# A nanobody against a YdhG-like domain-containing protein

The starting design was a 119-residue nanobody modelled against a YdhG-like domain-containing protein.

Target: MVRSSAEDVDGYLAEVPEDRREALTRLRRLCRAELTGFEEVMAYGMPAYERNGTAEIAFASQRQCISFYLMRSDVREAFEERLAEQDMGKGCLRFRKPERVDFDLVRDLLKATAAAPGTIC

Starting nanobody: ELQLVESGGGLVQAGGSLTVSCAASGDDFILAIMGWSRQAPGKERELVAEIDNEDDTKYADTVKGRFTISRDNAKNTLYLQMNSLKPEDTAMYYCAAALFSSLRGNYHWGQGTQVTVSG

Folding the sequences together gives this model.
Amino acid sequence: MVRSSAEDVDGYLAEVPEDRREALTRLRRLCRAELTGFEEVMAYGMPAYERNGTAEIAFASQRQCISFYLMRSDVREAFEERLAEQDMGKGCLRFRKPERVDFDLVRDLLKATAAAPGTIC
Amino acid sequence: ELQLVESGGGLVQAGGSLTVSCAASGDDFILAIMGWSRQAPGKERELVAEIDNEDDTKYADTVKGRFTISRDNAKNTLYLQMNSLKPEDTAMYYCAAALFSSLRGNYHWGQGTQVTVSG
């Protein structure tokens, strides 16, 4: 994993690869818009979104992809059919190309995450 | 709750090889990093090797070239292959893991498995 030493997400976005910066900035914008009541932090060298001290969402520029981490197993289960078409690891959507980031799916995942507390994995 | 159980320790002659294993069990977890640390009697616990969610590895200088960390995601099992063992490698070997949900928190630790290397 690429782990940034940036102190905040503004600093993080300034150091990511230029070809990914627009997509990552849009991911941040979606997270801030949808995750009302969450705290935006830098955790483990990546942007993360915490509710009551527990991270539920994170994203990062990795060596080979943009990664979007969803720690809510109940949300992943509810979206099983839509996620089956994605490059989905254990709790991680991987987008190898910035133009392939599925922002509609990400928005719907964020809305489901924010709508209620649930199972953290 | 995440549980880590080490196994595979034992007595081995210097120059020999040994593989230790760590089984991770519990609810469906997203692990950011897994690793091995060791503690010899009278010494502080030291990091031996780490592997992250992207399979990037790091090793202590004292074990580079001799030890290999790997994992089997299907079995939720972490391995440490130890070759060219030396008496100085004698220690209790502990499995460790960090969850993505607790990225600013502490590692989870297993109970350890003893590795003893005789000259």

Numbering runs sequentially along each chain, without an antibody scheme. In CDR1, I30 lay against target M71, G91 and C121, while A32 and I33 touched target Y44. The acidic CDR2 faced the target's N-terminus, Q62 and R63. CDR3 set F100 among target M1, M46, Y69 and M71, and paired R104 with target E50.

All structures and changes in binding described here were computed by a model that rates predicted interfaces, and none was measured. Each design was compared with its parent sequence, the best one up to that point.

## A32Q

A32 in CDR1 rested on target Y44. With glutamine there, the design ranked far worse and could not be placed reliably on the target. The space beside the tyrosine may admit only a small side chain.

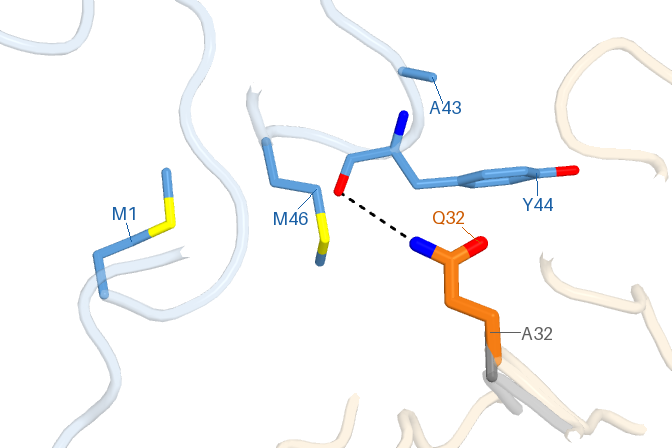
A32Q near target A43, Y44 and M46, with the old side chain gray, the new one orange and target residues blue. Here and below, any dashes link polar atoms that lie close in one sampled model; the text follows the consensus of the predictions, so the two can differ.

## D56Y+S101M

D56 in CDR2 formed a salt bridge with target R63 and hydrogen-bonded to the backbone of M1, while S101 in CDR3 shared a backbone hydrogen bond with target A55. The mutations were predicted to weaken binding greatly, and no dependable pose emerged. Losing the charge pair could be responsible, although the methionine may have contributed.

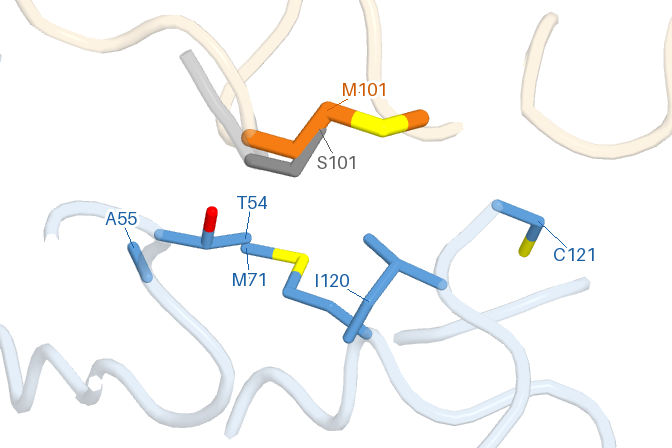
S101M beside target T54, A55, M71 and I120.

## D52W+F100L

D52 in CDR2 touched target M1 and bonded to its backbone, and F100 in CDR3 contacted M1, M46, Y69 and M71. This design ranked far better and became the parent sequence.

W52 lay against target R3 and Y44, while L100 kept M46, Y69 and M71 and added Y44. Binder D56 exchanged target M1 and R63 for R3. Tryptophan offers a broad face to arginine and tyrosine, and leucine may fit the hydrophobic patch more closely, but their contributions could not be separated.

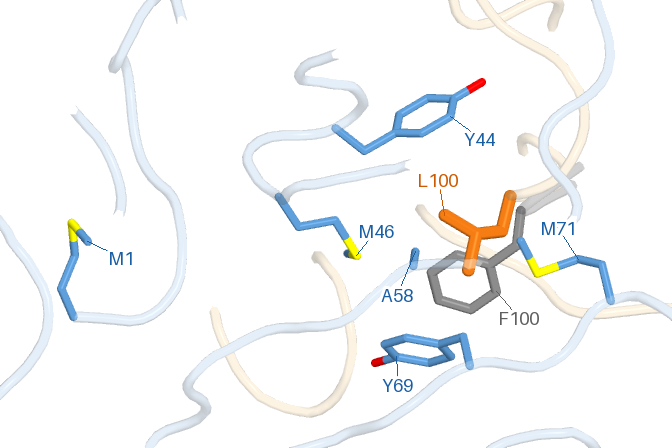
F100L among target Y44, M46, Y69 and M71.

## A32W+A98I

Both alanines, in CDR1 and CDR3 respectively, touched target Y44. Enlarging them produced a far worse ranking and left the binding mode uncertain. As with A32Q, crowding around the tyrosine was a likely cause.

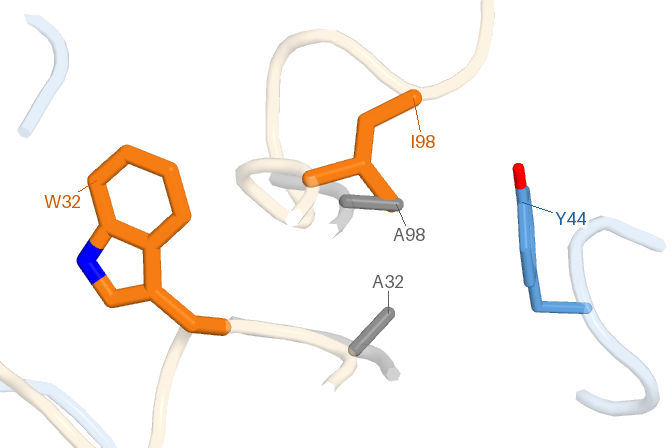
A32W and A98I around target Y44.

## I30D+D56L

I30 covered target Y69, M71, G91 and C121, while D56 touched V2 and held R3 through a salt bridge and a hydrogen bond. Predicted binding weakened sharply, with no trustworthy pose. Either putting a charge on a nonpolar surface or depriving the arginine of its partner could explain this.

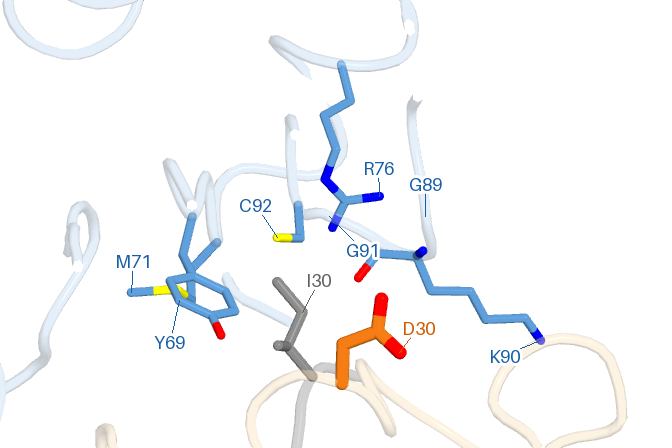
I30D laid onto the parent's pose, near target Y69, M71 and G91.

## L103T

L103 in CDR3 leaned on target E50 and A55. Threonine left the ranking essentially unchanged and was not kept. It touched target A43 and E50 and hydrogen-bonded to E50, perhaps offsetting the loss of nonpolar surface.

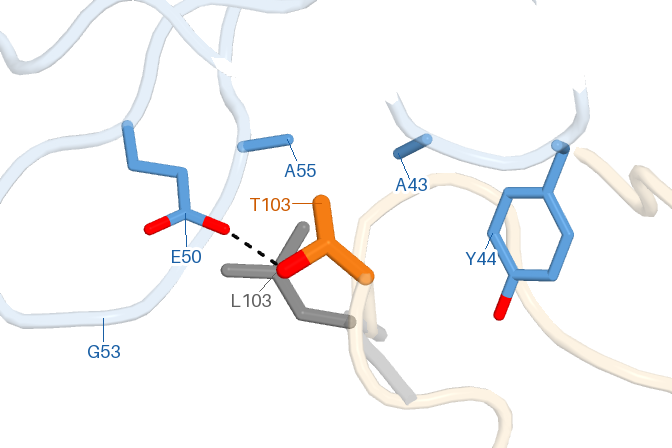
L103T near target A43, E50 and A55.

## S101R

S101 met target A55 backbone to backbone. The arginine design ranked about the same, so the parent sequence stood. R101 preserved that bond, reached target T54 and I120, and hydrogen-bonded to the I120 backbone. The cost of ordering a long side chain may have cancelled these additions.

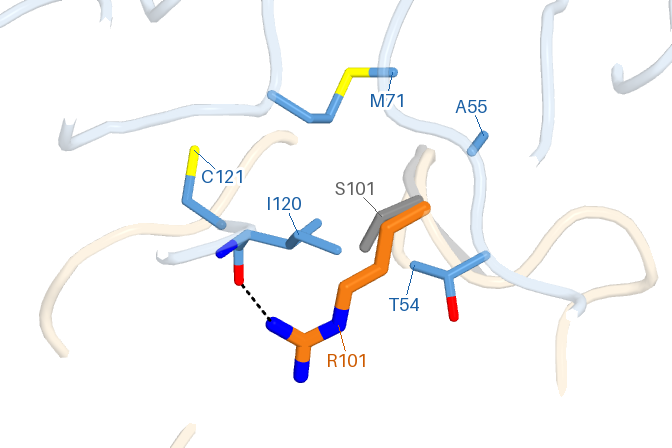
S101R beside target T54, A55 and I120.

## S101A+S102D

These CDR3 serines bonded through their backbones to target A55 and Y44, respectively. Replacing both was predicted to strengthen binding, and the pair was carried forward. A101 and D102 made the same bonds, so the contacts did not explain the gain. An effect on loop conformation was possible.

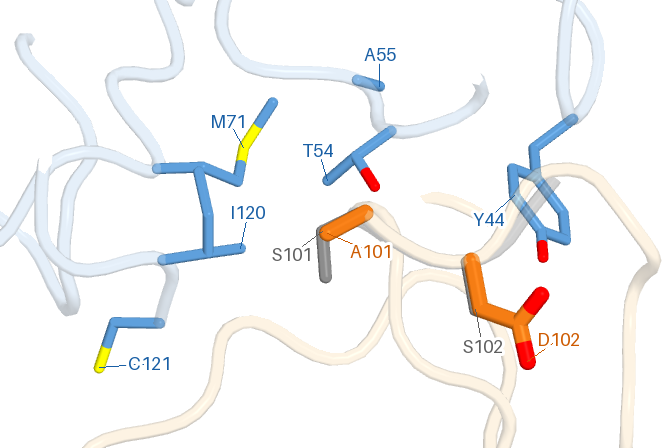
S101A and S102D with target Y44, A55 and M71.

## D28G+L100I

D28 in CDR1 touched target C121, and L100 sat against Y44, Y69 and M71. The double mutant ranked far worse, without a credible pose. Glycine may have loosened CDR1, or isoleucine, which branches nearer the backbone, may have fitted the patch poorly.

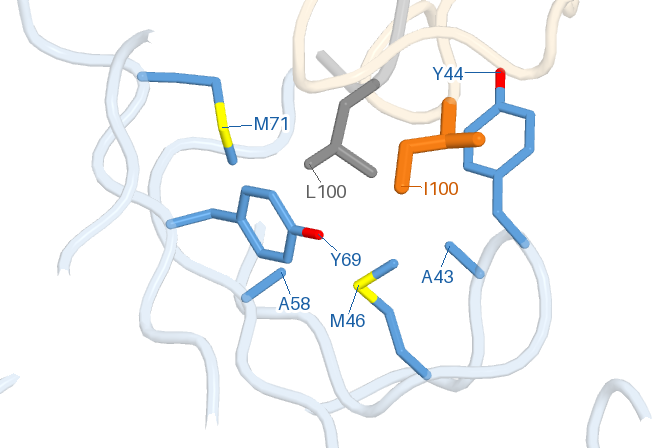
L100I laid onto the parent's pose, among target Y44, M46, Y69 and M71.

## A101G

A101 made the backbone bond to target A55. Removing its methyl group was predicted to weaken binding greatly. That bond survived, but the backbone of binder G105 lost its bond to target Y44. Glycine probably made CDR3 too flexible to hold its shape.

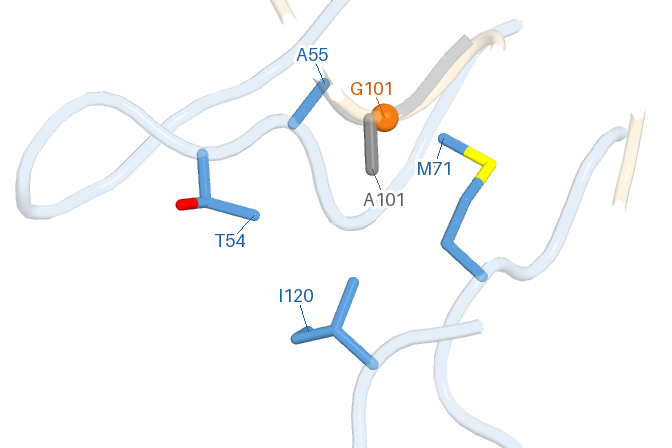
A101G near target T54, A55 and M71.

## I30L+D55E

I30 contacted target Y69, M71 and G91, while D55 in CDR2 lay against R63. These conservative mutations ranked worse. L30 left Y69, added K90 and C121, and formed a backbone bond with C121, while E55 stayed on R63. Losing the tyrosine contact may have mattered, but the contacts gave no clear explanation.

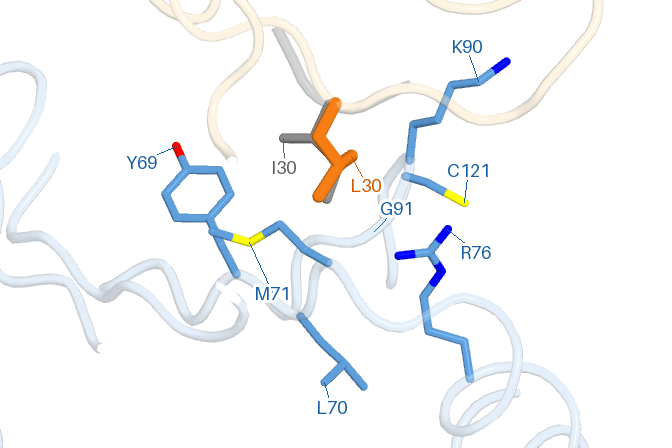
I30L among target Y69, M71, K90 and C121.

## N53L

N53 in CDR2 hydrogen-bonded to the backbone of target Y44 and touched M46. Leucine ranked better and entered the parent sequence. It settled against target Y69, while binder E54 gained contact with Q62 and lost a salt bridge to R94, and binder A101 reached M71. Nonpolar contact with the tyrosine was apparently worth more than a hydrogen bond that water could also supply.

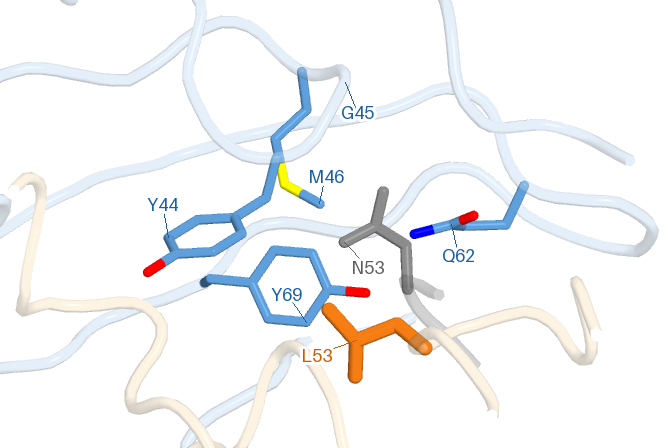
N53L near target Y44, M46, Q62 and Y69.

## D56S+L100I

D56 formed a salt bridge with target R3, and L100 contacted Y44, M46, Y69 and M71. A large drop in predicted binding followed the two mutations. S56 only grazed V2 and R3, I100 lacked the Y44 contact, and binder D55 lost its salt bridge to R63. Both poorer charge pairing and altered shape could have contributed.

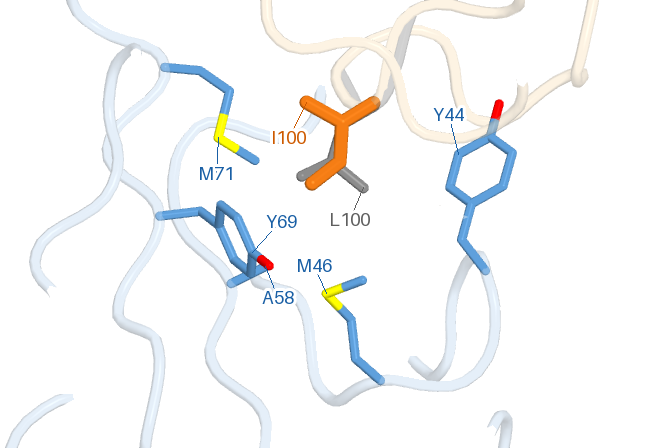
L100I among target Y44, M46, Y69 and M71.

## F29V+A101I

F29 in CDR1 rested on target C121, while A101 bonded to A55 and touched M71. This design ranked far worse, and its placement was unresolved. Position 101 had tolerated arginine, so isoleucine's branching or the loss of the F29 ring seemed likelier causes than size alone.

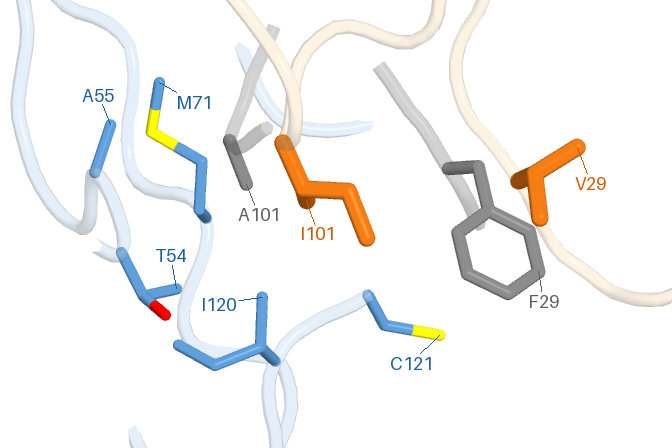
F29V and A101I with target A55, M71 and C121.

## L99F

L99 in CDR3 engaged target Y44 only through a backbone hydrogen bond. Phenylalanine was predicted to weaken binding. The bond persisted, leaving the result unexplained by target contacts, though the ring may have disturbed the nanobody's own packing.

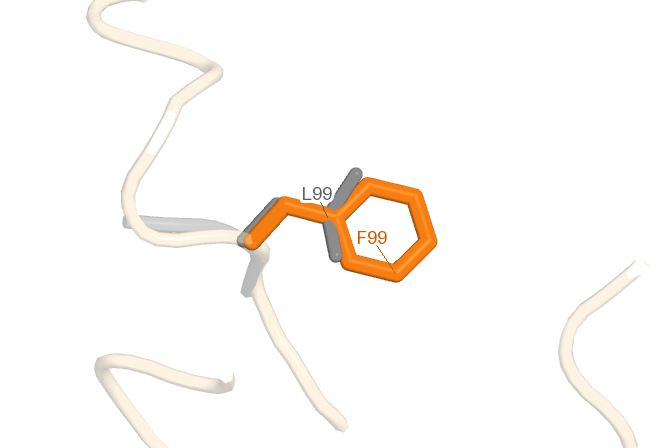
L99F, with no target residue close enough to be drawn.

## A101S+L103V

A101 contacted target A55 and M71, and L103 lay on E50 and A55. Together the mutations ranked worse. S101 kept the backbone bond but lost M71, while V103 added A43. In CDR1, D28 lost its bonds to target R76 and K90, suggesting that the cost extended beyond the mutated loop.

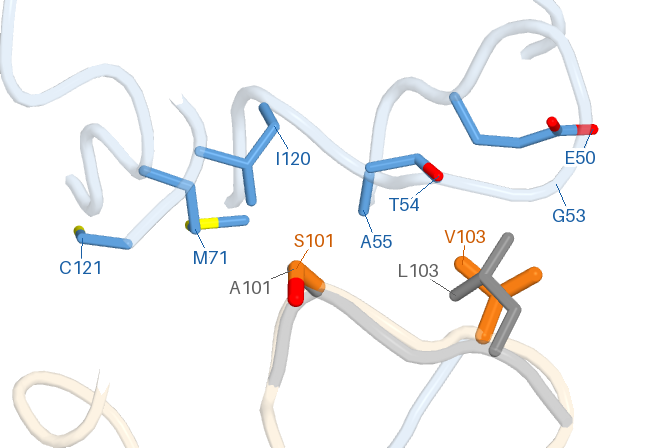
A101S and L103V near target E50, A55 and M71.

## D27F+L53Y

D27 in CDR1 touched target C121, and L53 touched Y69. With both made aromatic, the design ranked far worse and the pose shifted. F27 found no lasting contact, while Y53 left Y69 for V2, M46 and Q62 and bonded to the backbones of V2 and Y44. Accommodating the tyrosine may have displaced the nanobody, although F27 could share the blame.

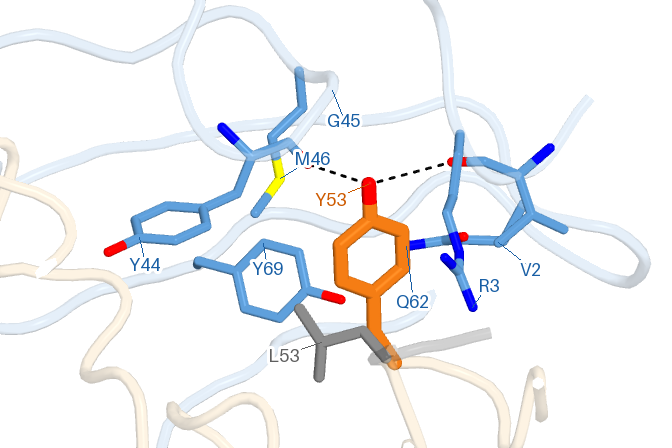
L53Y among target V2, Y44, M46, Q62 and Y69.

## I30S+E54N

I30 covered target Y69, M71 and G91, and E54 touched V2 and Q62; their backbones bonded to C121 and R63, respectively. Binding was predicted to be much weaker after the mutations. In an altered pose, S30 touched only K90 and N54 only Q62, and binder D28 lost R76 and K90. Serine was probably too small and polar to replace isoleucine, though its effect was not isolated.

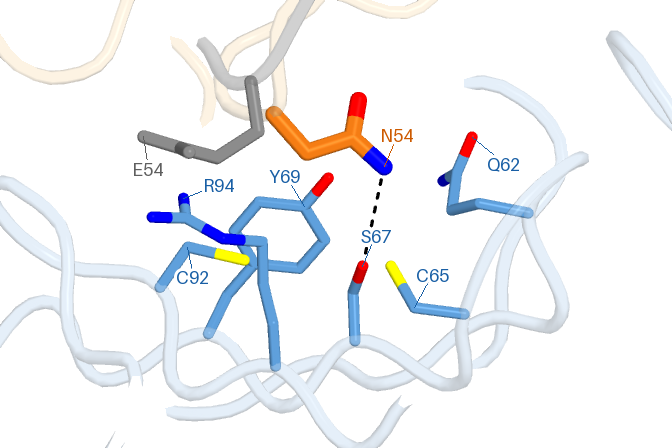
E54N near target Q62, Y69 and R94, with the old binder laid onto the new pose.

## L103T on a later parent sequence

L103 still lay on target E50 and A55, now in a binder carrying L53, A101 and D102. This time threonine ranked worse. It again touched A43 and hydrogen-bonded to E50, but binder D28 lost its hold on target R76 and K90. The mutation's effect thus appeared to depend on the surrounding sequence.

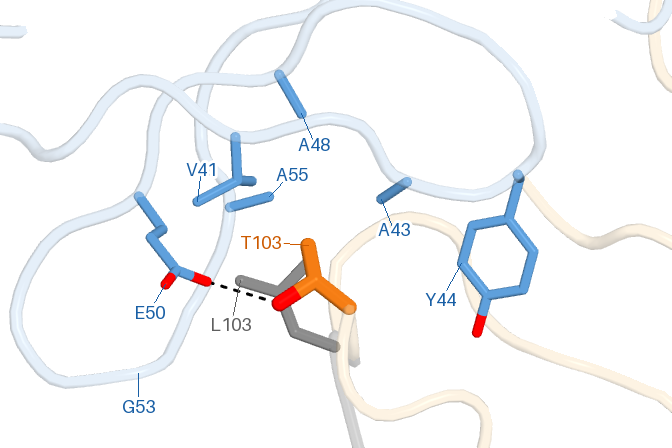
L103T beside target A43, E50 and A55.

## D52W+N53L+F100L+S101A+S102D

The best design overall carried these five mutations. It ranked far better than the start, and its interface was predicted with confidence.

Final nanobody: ELQLVESGGGLVQAGGSLTVSCAASGDDFILAIMGWSRQAPGKERELVAEIWLEDDTKYADTVKGRFTISRDNAKNTLYLQMNSLKPEDTAMYYCAAALLADLRGNYHWGQGTQVTVSG

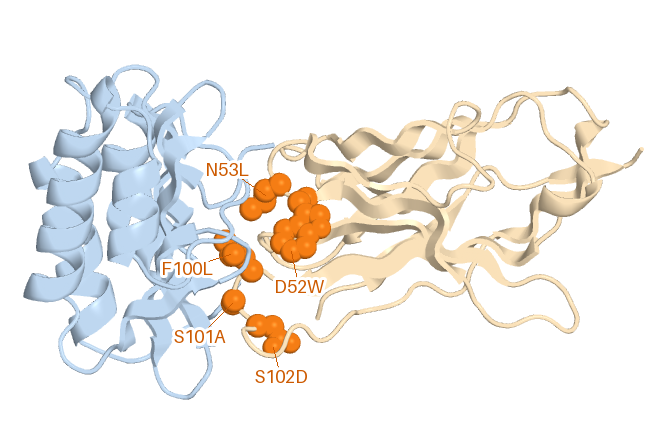
The final complex, with the target pale blue, the binder pale orange and side chains that differ from the start as orange spheres.

## What the target wants from a binder

The predictions favored closely fitted nonpolar cover over target Y44, M46, Y69 and M71, supplied by binder I30, W52, L53 and L100, with alanine at 32 and 98 leaving room for Y44. Around this core they favored acidic residues, with binder D28, D55 and D56 pairing with target K90, R63 and R3, respectively. CDR3 bonded to target Y44 and A55 through its backbone and ranked best with L99, A101, D102 and L103.

Single mutations argued against glutamine at 32, phenylalanine at 99, glycine at 101 and, in the final sequence, threonine at 103. Paired mutations argued less directly against polar residues at 30, isoleucine at 100 and removing the charge at 56. Added hydrogen bonds did not reliably improve the ranking, and the predictions favored preserving the fit of the hydrophobic core and the salt bridges around it.